User: The target is UPF0102 protein BN491_01312, from Eubacteriales.

Target sequence: MERLNIENGSKQQRIGARGERLARLYLRLHGYRILQRNYRVAHKEIDIIAKKGSTVAFVEVKTALDSKELPPMLRVGSAKRANMAYAAKYFAANYRQKAVYYRFDIIEVILSEHKIRHIENAFTI

Starting minibinder: MSEKRKNYIPEIVYDDEDGEWKAFLKKKKEGGKRIGRVSAKTRKEAIKKQIDQVEFALKFHKFFPKEIIDDLEFVLEELKKEYKKEKQ

Co-folded model of the target and the binder:
């Protein structure tokens, strides 16, 4: 029983982990510094926190095998946005850099199409 | 041949501000930007992290700009030379 579930979960975890690793590389190649991965506060999680210049981006990574399964903007519901905002507020309160601007981004990774789409300012709070 | 054009080279520096080693891909043209930043507490580990990142980029090259990918075989060979200079 548990072995079958573990095997399937491992596949899903590897697919998700692959997408997040691709997203981090994408950000680094576009001049970002990765500040945190899998940042968690009170069970709320942000996949990547990255900085470029004076801007800090809180990034949600969406990985799909096929683009038909993952429209980027329609998949980030209000509950997920609220959770990210909570964790982002906590991060910002403890981040002591001057003149820092914050935004919320989505990175979409479509594995079968070899595509990465970075949507800056995907939502506001 | 056309493979001799190198837009990116590896760069490894010590950052006095945070006491860590950084490894970059540096664009060779004027005002060359540093991308692909990784960091570590030792020079050897920073080089190793960059080797791992470059190997991953080569494996998944279809996801990334050809301009960068075309240079990564060269970058990898240079990083391996630097890694061998580090003591056991």
């Amino acid at each position: 029983m548990e072995r079958l579930n573990i095997e399937n979960g491992s596949k899903q975890q590897r697919i998700g982990a692959r997408g997040e690793r691709l997203a981090r590389l994408y950000l680094r190649l576009h001049g970002y510094r990765i500040l945190q991965r899998n940042y968690r506060v009170a069970h709320k999680e942000i996949d990547i926190i990255a900085k470029k210049g004076s801007t800090v981006a809180f990034v949600e990574v969406k990985t799909a095998l096929d683009s038909k399964e993952l429209p980027p903007m329609l998949r980030v519901g209000s509950a997920k946005r609220a959770n990210m905002a909570y964790a982002a507020k906590y991060f910002a309160a403890n981040y002591r850099q001057k003149a820092v601007y914050y935004r919320f981004d989505i990175i979409e990774v479509i594995l079968s199409e070899h595509k990465i789409r970075h949507i800056e300012n995907a939502f506001t709070i | 041949m056309s493979e001799k054009r190198k837009n990116y080279i590896p760069e490894i520096v010590y950052d006095d501000e945070d006491g860590e080693w950084k490894a970059f891909l540096k664009k060779k043209k004027e005002g060359g930007k540093r991308i692909g930043r990784v960091s570590a507490k030792t020079r050897k580990e920073a080089i190793k992290k960059q080797i791992d990142q470059v190997e991953f980029a080569l494996k998944f090259h279809k996801f990334f700009p050809k301009e960068i990918i075309d240079d990564l075989e060269f970058v990898l060979e240079e990083l391996k030379k630097e890694y061998k200079k580090e003591k056991q």

Expert: Nothing here is measured in a lab: all structures are computed, and each effect is judged from the predicted interface.

User: The first round makes the binder mutations V38Q/F63L. V38, on a strand, lies against the target's R28, and F63, in a loop, touches the target's L22, L111, H114, K115 and I116. What happens?

Expert: Predicted affinity decreases sharply, and the starting design remains the running best. The binder has no reliable placement, so there are no new contacts to read. Leucine may fill the ring's largely nonpolar site poorly, but glutamine could also contribute.

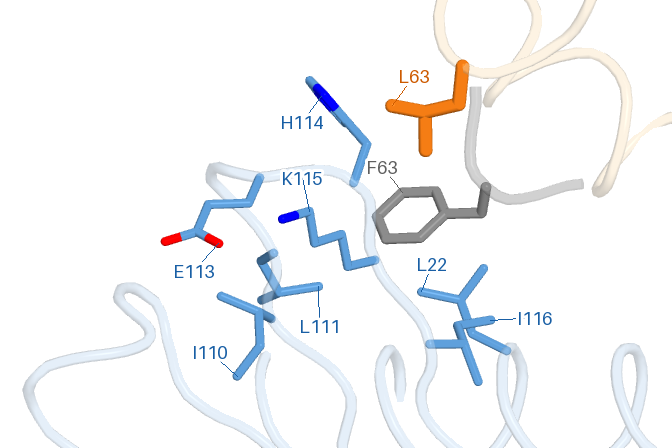
F63L, with the variant laid onto the earlier pose near the target's L22, L111 and I116, showing the old side chain in gray, the new one in orange and target residues in blue. The close-ups each come from a single predicted structure, whose polar contacts are dashed; some don't hold up in repeat predictions, and the text doesn't count them.

User: What about A40G/F60Y? The binder's A40, on a strand, has no steady target contact, while its loop residue F60 rests against the target's R18 and L22.

Expert: The modelled interaction gets stronger, and this becomes the running best. G40 makes no lasting contact, Y60 keeps both neighbors, and the binder's D18 gains a salt bridge with the target's R33. Tyrosine plausibly suits a spot between a leucine and an arginine, offering a ring with a polar tip, though neither mutation can be credited separately.

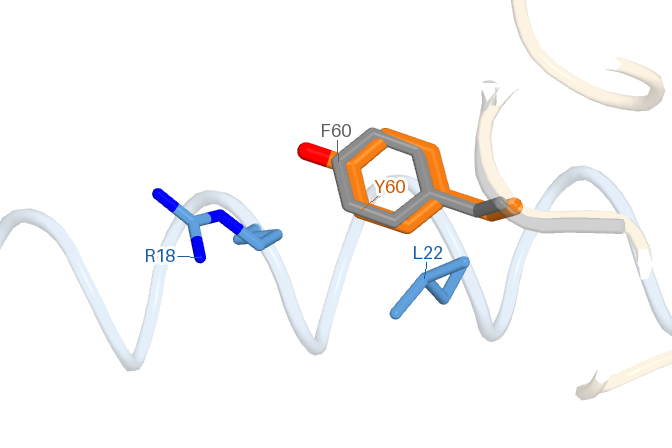
F60Y beside the target's R18 and L22.

User: On top of that comes K22A/K66E. Neither binder lysine, K22 on a strand or K66 on a helix, touches the target steadily.

Expert: Predicted affinity increases, so the running best now carries A40G/F60Y/K22A/K66E. The new residues also stay off the target, but the binder's E20 gains a salt bridge with the target's R33. Local contacts don't explain the gain. Possibly a less positive binder is a better match for this arginine-rich surface.

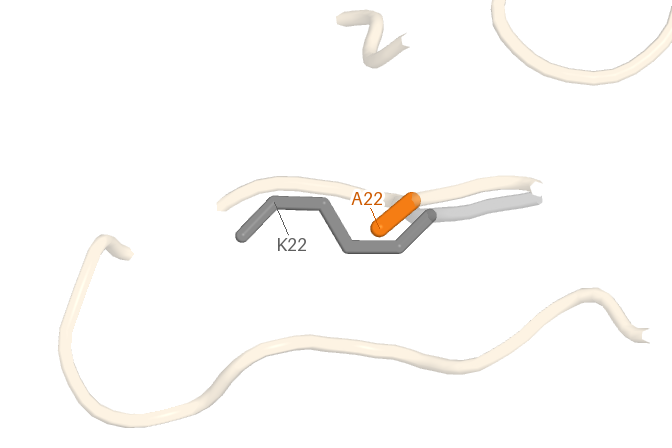
K22A, with no target residue near enough to be drawn.

User: Next is F63L/F64Y. The binder's F63 sits among the target's L22, L111, H114, K115 and I116, and its loop neighbor F64 touches the target's L22, L25, Y26, L29 and I116.

Expert: The calculation strongly disfavors the pair, and it is dropped. The binder docks differently: L63 lies against the target's R117 with a backbone hydrogen bond, while Y64 touches the target's P71 and R117 and hydrogen-bonds to E108. A smaller side chain and an added hydroxyl may both sit badly in the original hydrophobic patch.

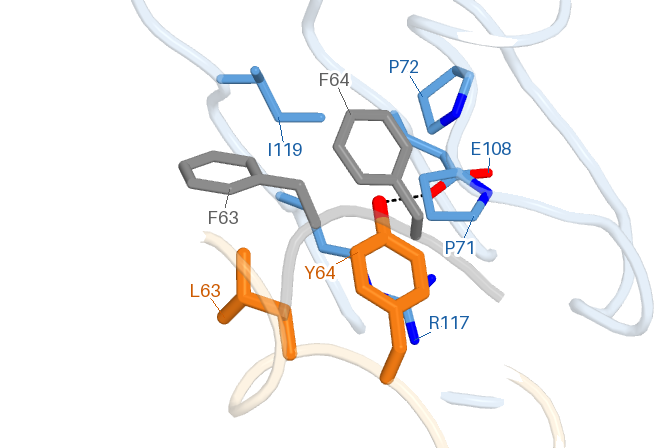
F63L/F64Y near the target's P71, E108 and R117, with the old binder laid onto the new pose.

User: How does F56A/F63Y fare? F56, on a binder helix, covers the target's R21, L22 and L25, and F63 has its usual contacts, from the target's L22 to I116.

Expert: The modelled interaction gets much weaker, so the running best stands. In a changed pose, A56 only grazes the target's M73, and Y63 meets the target's K115 and R117. Alanine gives up a broad nonpolar surface, which could be damaging enough, so this says little about tyrosine alone.

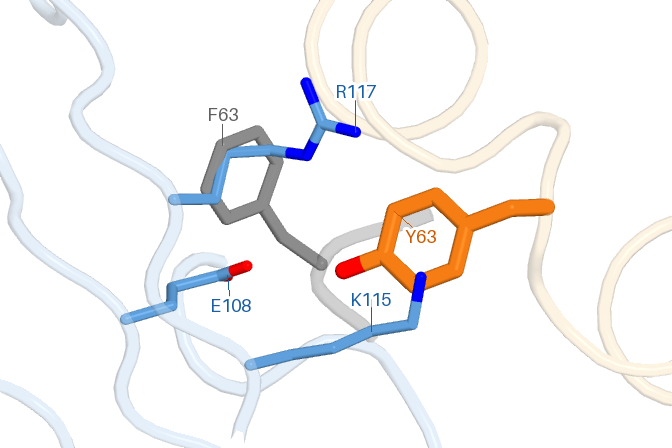
F63Y near the target's E108, K115 and R117, with the old binder laid onto the new pose.

User: And G36I/F63V? The binder's loop residue G36 forms a backbone-to-backbone hydrogen bond with the target's R28, and F63 fills the site by the target's L22, L111 and I116.

Expert: This is computed to be highly unfavorable and is not kept. No dependable binding arrangement emerges. Valine probably lacks the ring's reach, and a branched isoleucine may resist a backbone shape that glycine adopts easily.

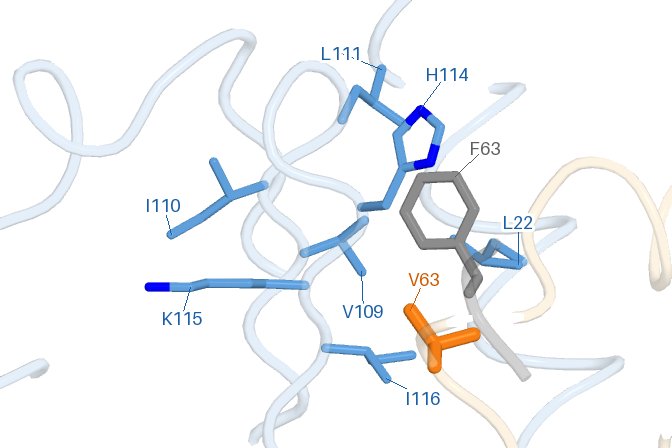
F63V among the target's L22, L111, H114, K115 and I116.

User: The next round is R37D/F63K. The binder's R37, in a loop, hydrogen-bonds through its backbone to the target's R28 and lies against the like-charged R33. F63 touches the target's L22, L111 and H114 to I116.

Expert: Predicted affinity falls steeply, leaving the running best unchanged. The binder shifts, with D37 hydrogen-bonding to the target's S78 and R81, and the K63 backbone to the target's R117. Aspartate might seem a natural partner for R33, but that pairing never appears. Putting a charge into the hydrophobic site by the target's K115 may outweigh any benefit.

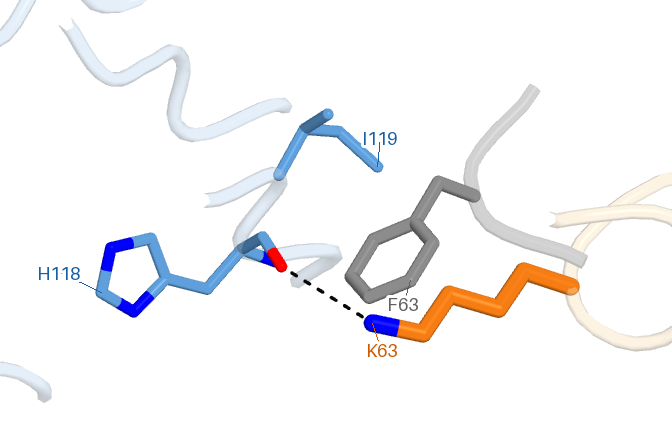
F63K near the target's H118 and I119, with the old binder laid onto the new pose.

User: What does F56L/F63A do? The binder's F56 rests on the target's R21, L22 and L25, and F63 shares L22 while reaching L111 and H114 to I116.

Expert: It is heavily disfavored by the calculation and is set aside. The pose changes, bringing L56 against the target's M73, I119 and A122, while A63 has no stable contact. Both replacements are nonpolar, so the original site seems to need size or shape as well as hydrophobicity.

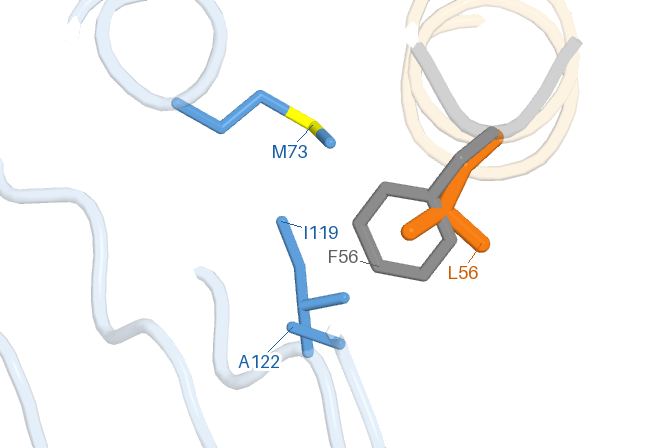
F56L beside the target's M73, I119 and A122, with the old binder laid onto the new pose.

User: Consider V38W/F63T. The binder's V38 touches the target's R28, and F63 lies in the patch around the target's L22, L111 and I116.

Expert: The modelled interaction weakens greatly, and neither mutation carries forward. The prediction cannot place the binder with any certainty. Threonine is small and polar for that patch, and tryptophan might crowd R28, but their effects can't be separated.

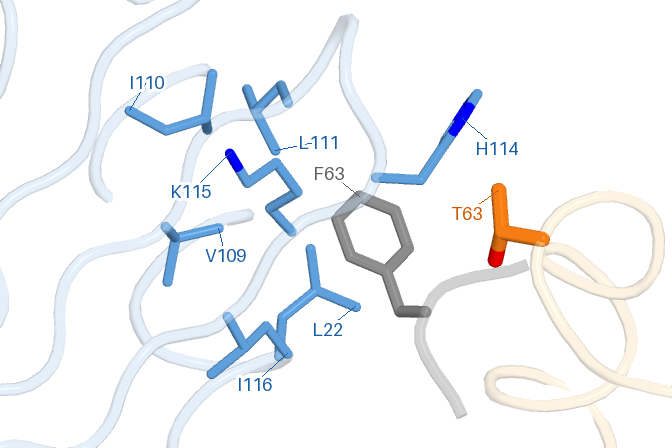
F63T near the target's L22, L111 and I116, with the variant laid onto the earlier pose.

User: Then there is K62S/F63Q. The binder's loop residue K62 leans on the target's H114, which F63 also touches, along with L22, L111, K115 and I116.

Expert: Predicted affinity decreases by a wide margin, so the running best holds. The docking is again too uncertain to give contacts. Every variant so far that replaces F63 does far worse in the calculation, which suggests this ring is an anchor, although it is never mutated alone.

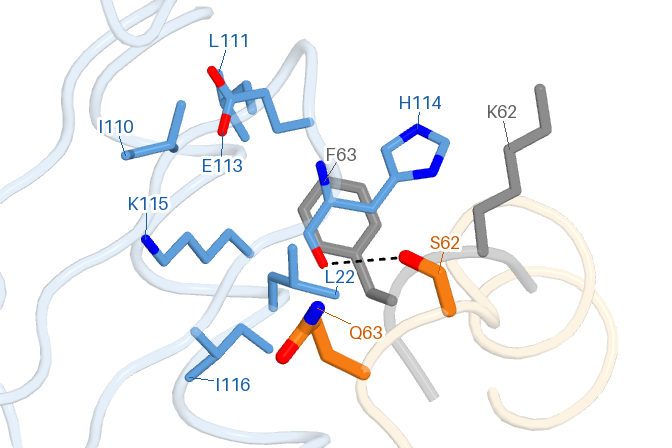
K62S/F63Q near the target's L22, L111, H114, K115 and I116.

User: What about A57I/Y60F? A57, on a binder helix, just brushes the target's L25. The binder's Y60 touches the target's R18 and L22 and, in the running best, hydrogen-bonds to R18.

Expert: The pair is computed to be very unfavorable and is discarded. I57 still only skims L25. F60 leaves R18 and lies against the target's L22, H114, K115 and I116, while the binder's F64 loses I116. The bulkier isoleucine may disturb the neighboring loop, since phenylalanine at position 60 sits beside R18 in the starting design.

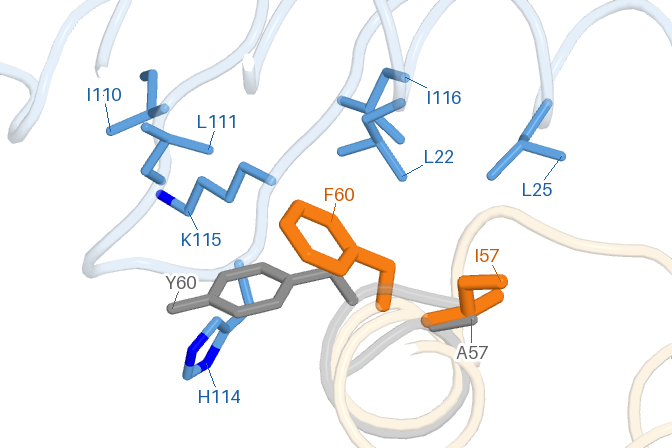
A57I/Y60F near the target's L22, L25 and H114 to I116, with the old binder laid onto the new pose.

User: Next comes R37Q/F56W. The binder's R37 has its backbone hydrogen bond to the target's R28 and sits against R33, and F56 covers the target's R21, L22 and L25.

Expert: The modelled interaction gets weaker, and the running best stays. Q37 keeps the backbone bond and the R33 contact without the like charge, and W56 touches the same residues as F56. These contacts don't account for the loss, though tryptophan may fit the helix surface less neatly.

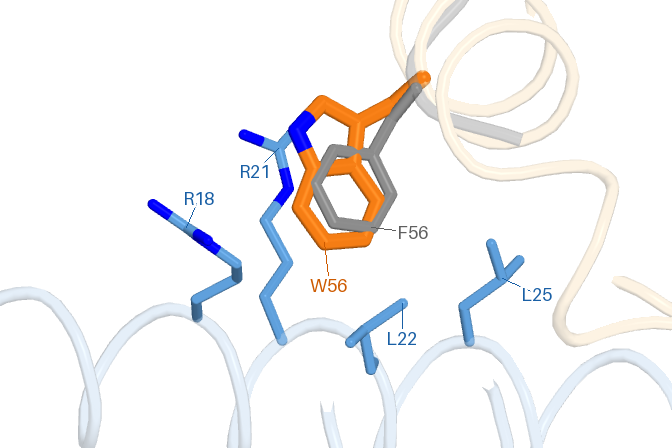
F56W against the target's R18, R21, L22 and L25.

User: G40A/Y60F restores two starting residues. The binder's G40 has no steady target contact, and Y60 has its hydrogen bond to the target's R18 and its contact with L22.

Expert: Predicted affinity is essentially unchanged, and the running best keeps G40 and Y60. A40 stays clear of the target, and F60 touches R18 and L22 without the hydrogen bond. The hydroxyl therefore looks dispensable in this background, despite the gain in the second round. This also makes A57I the likelier source of the loss with A57I/Y60F.

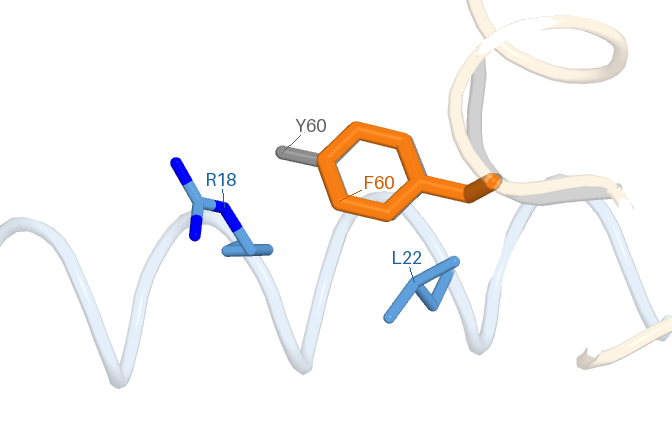
Y60F beside the target's R18 and L22.

User: How about D18N/V38M? The binder's loop residue D18 forms a salt bridge with the target's R33, and V38 lies against the target's R28.

Expert: The calculation finds little difference, so the pair is not adopted. N18 touches R33 and hydrogen-bonds to it, and M38 keeps the R28 contact. A neutral polar partner seems adequate here, perhaps because the binder's E20 is still there to offer a charge.

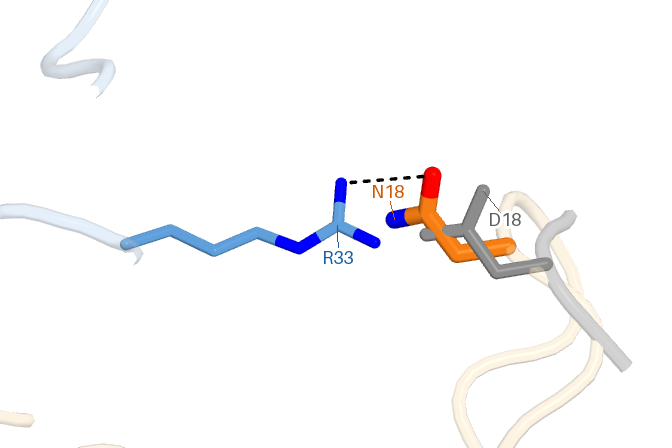
D18N beside the target's R33.

User: Now I35M/R37I. The binder's loop residue I35 rests on the target's L29, and R37 contacts the target's R33 and, through its backbone, R28.

Expert: Predicted affinity drops a long way, and the running best is retained. No trustworthy complex is predicted, even with all the aromatic residues intact. The mutations flank the binder's G36, so they may upset the stretch that holds the R28 backbone, but either could be responsible.

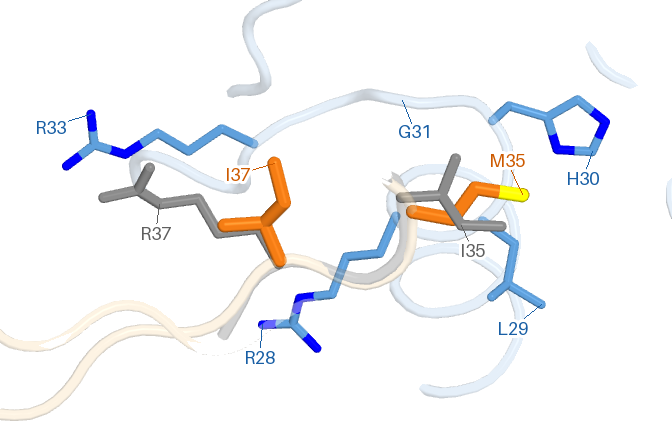
I35M/R37I near the target's R28, L29 and R33, with the variant laid onto the earlier pose.

User: And E20D/Y60L? The binder's E20, on a strand, forms a salt bridge with the target's R33. Y60 touches the target's L22 and hydrogen-bonds to R18.

Expert: The calculation disfavors it, so it is left behind. D20 has no steady target contact, and L60 keeps L22 but loses R18. Aspartate is probably too short to reach R33, and leucine lacks a ring to lay along R18. Either loss could matter.

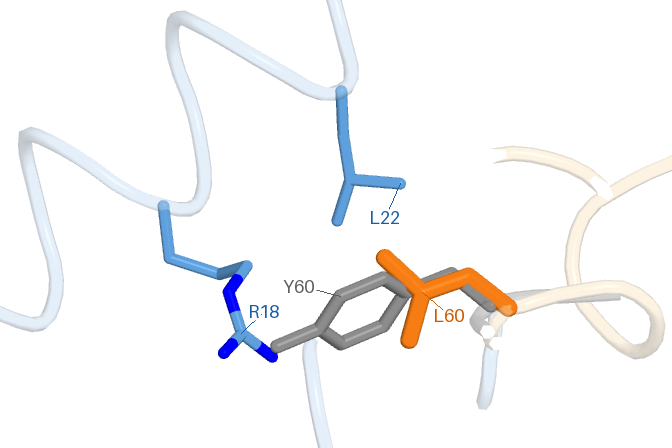
Y60L near the target's R18 and L22.

User: Which design is best overall, and what does this target want?

Expert: It is the third round's design, carrying K22A/A40G/F60Y/K66E. Its predicted interface is confident, and its modelled interaction is far stronger than the starting design's.

Final sequence: MSEKRKNYIPEIVYDDEDGEWAAFLKKKKEGGKRIGRVSGKTRKEAIKKQIDQVEFALKYHKFFPEEIIDDLEFVLEELKKEYKKEKQ

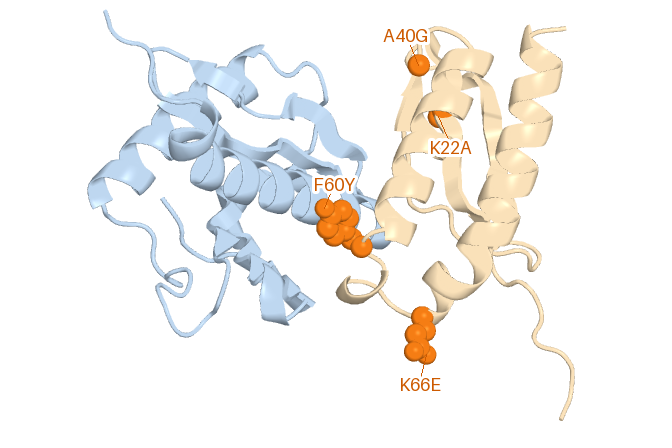
The whole final complex, with the target in pale blue, the binder in pale orange and side chains that differ from the start as orange spheres.

Because the mutations come in pairs, what each position needs is an inference. The predictions favor an aromatic core: binder F56, F63 and F64 over the target's L22, L25, Y26, L29, L111 and I116, with tyrosine or phenylalanine at binder position 60 beside the target's R18. Binder position 57 seems best kept small.

At the edge, they favor keeping binder I35, G36 and R37, which touch the target's L29 and hydrogen-bond to R28, with valine or methionine at position 38. The target's R33 appears to suit a glutamate at binder position 20 and an aspartate or asparagine at 18, and less positive charge on the binder may help.

The predictions warn most consistently against replacing F63, whether with an aliphatic, polar or charged side chain. Variants that shrink or enlarge F56, shorten E20 while removing the ring at 60, or alter the loop at 35 to 37 are also computed to bind less well.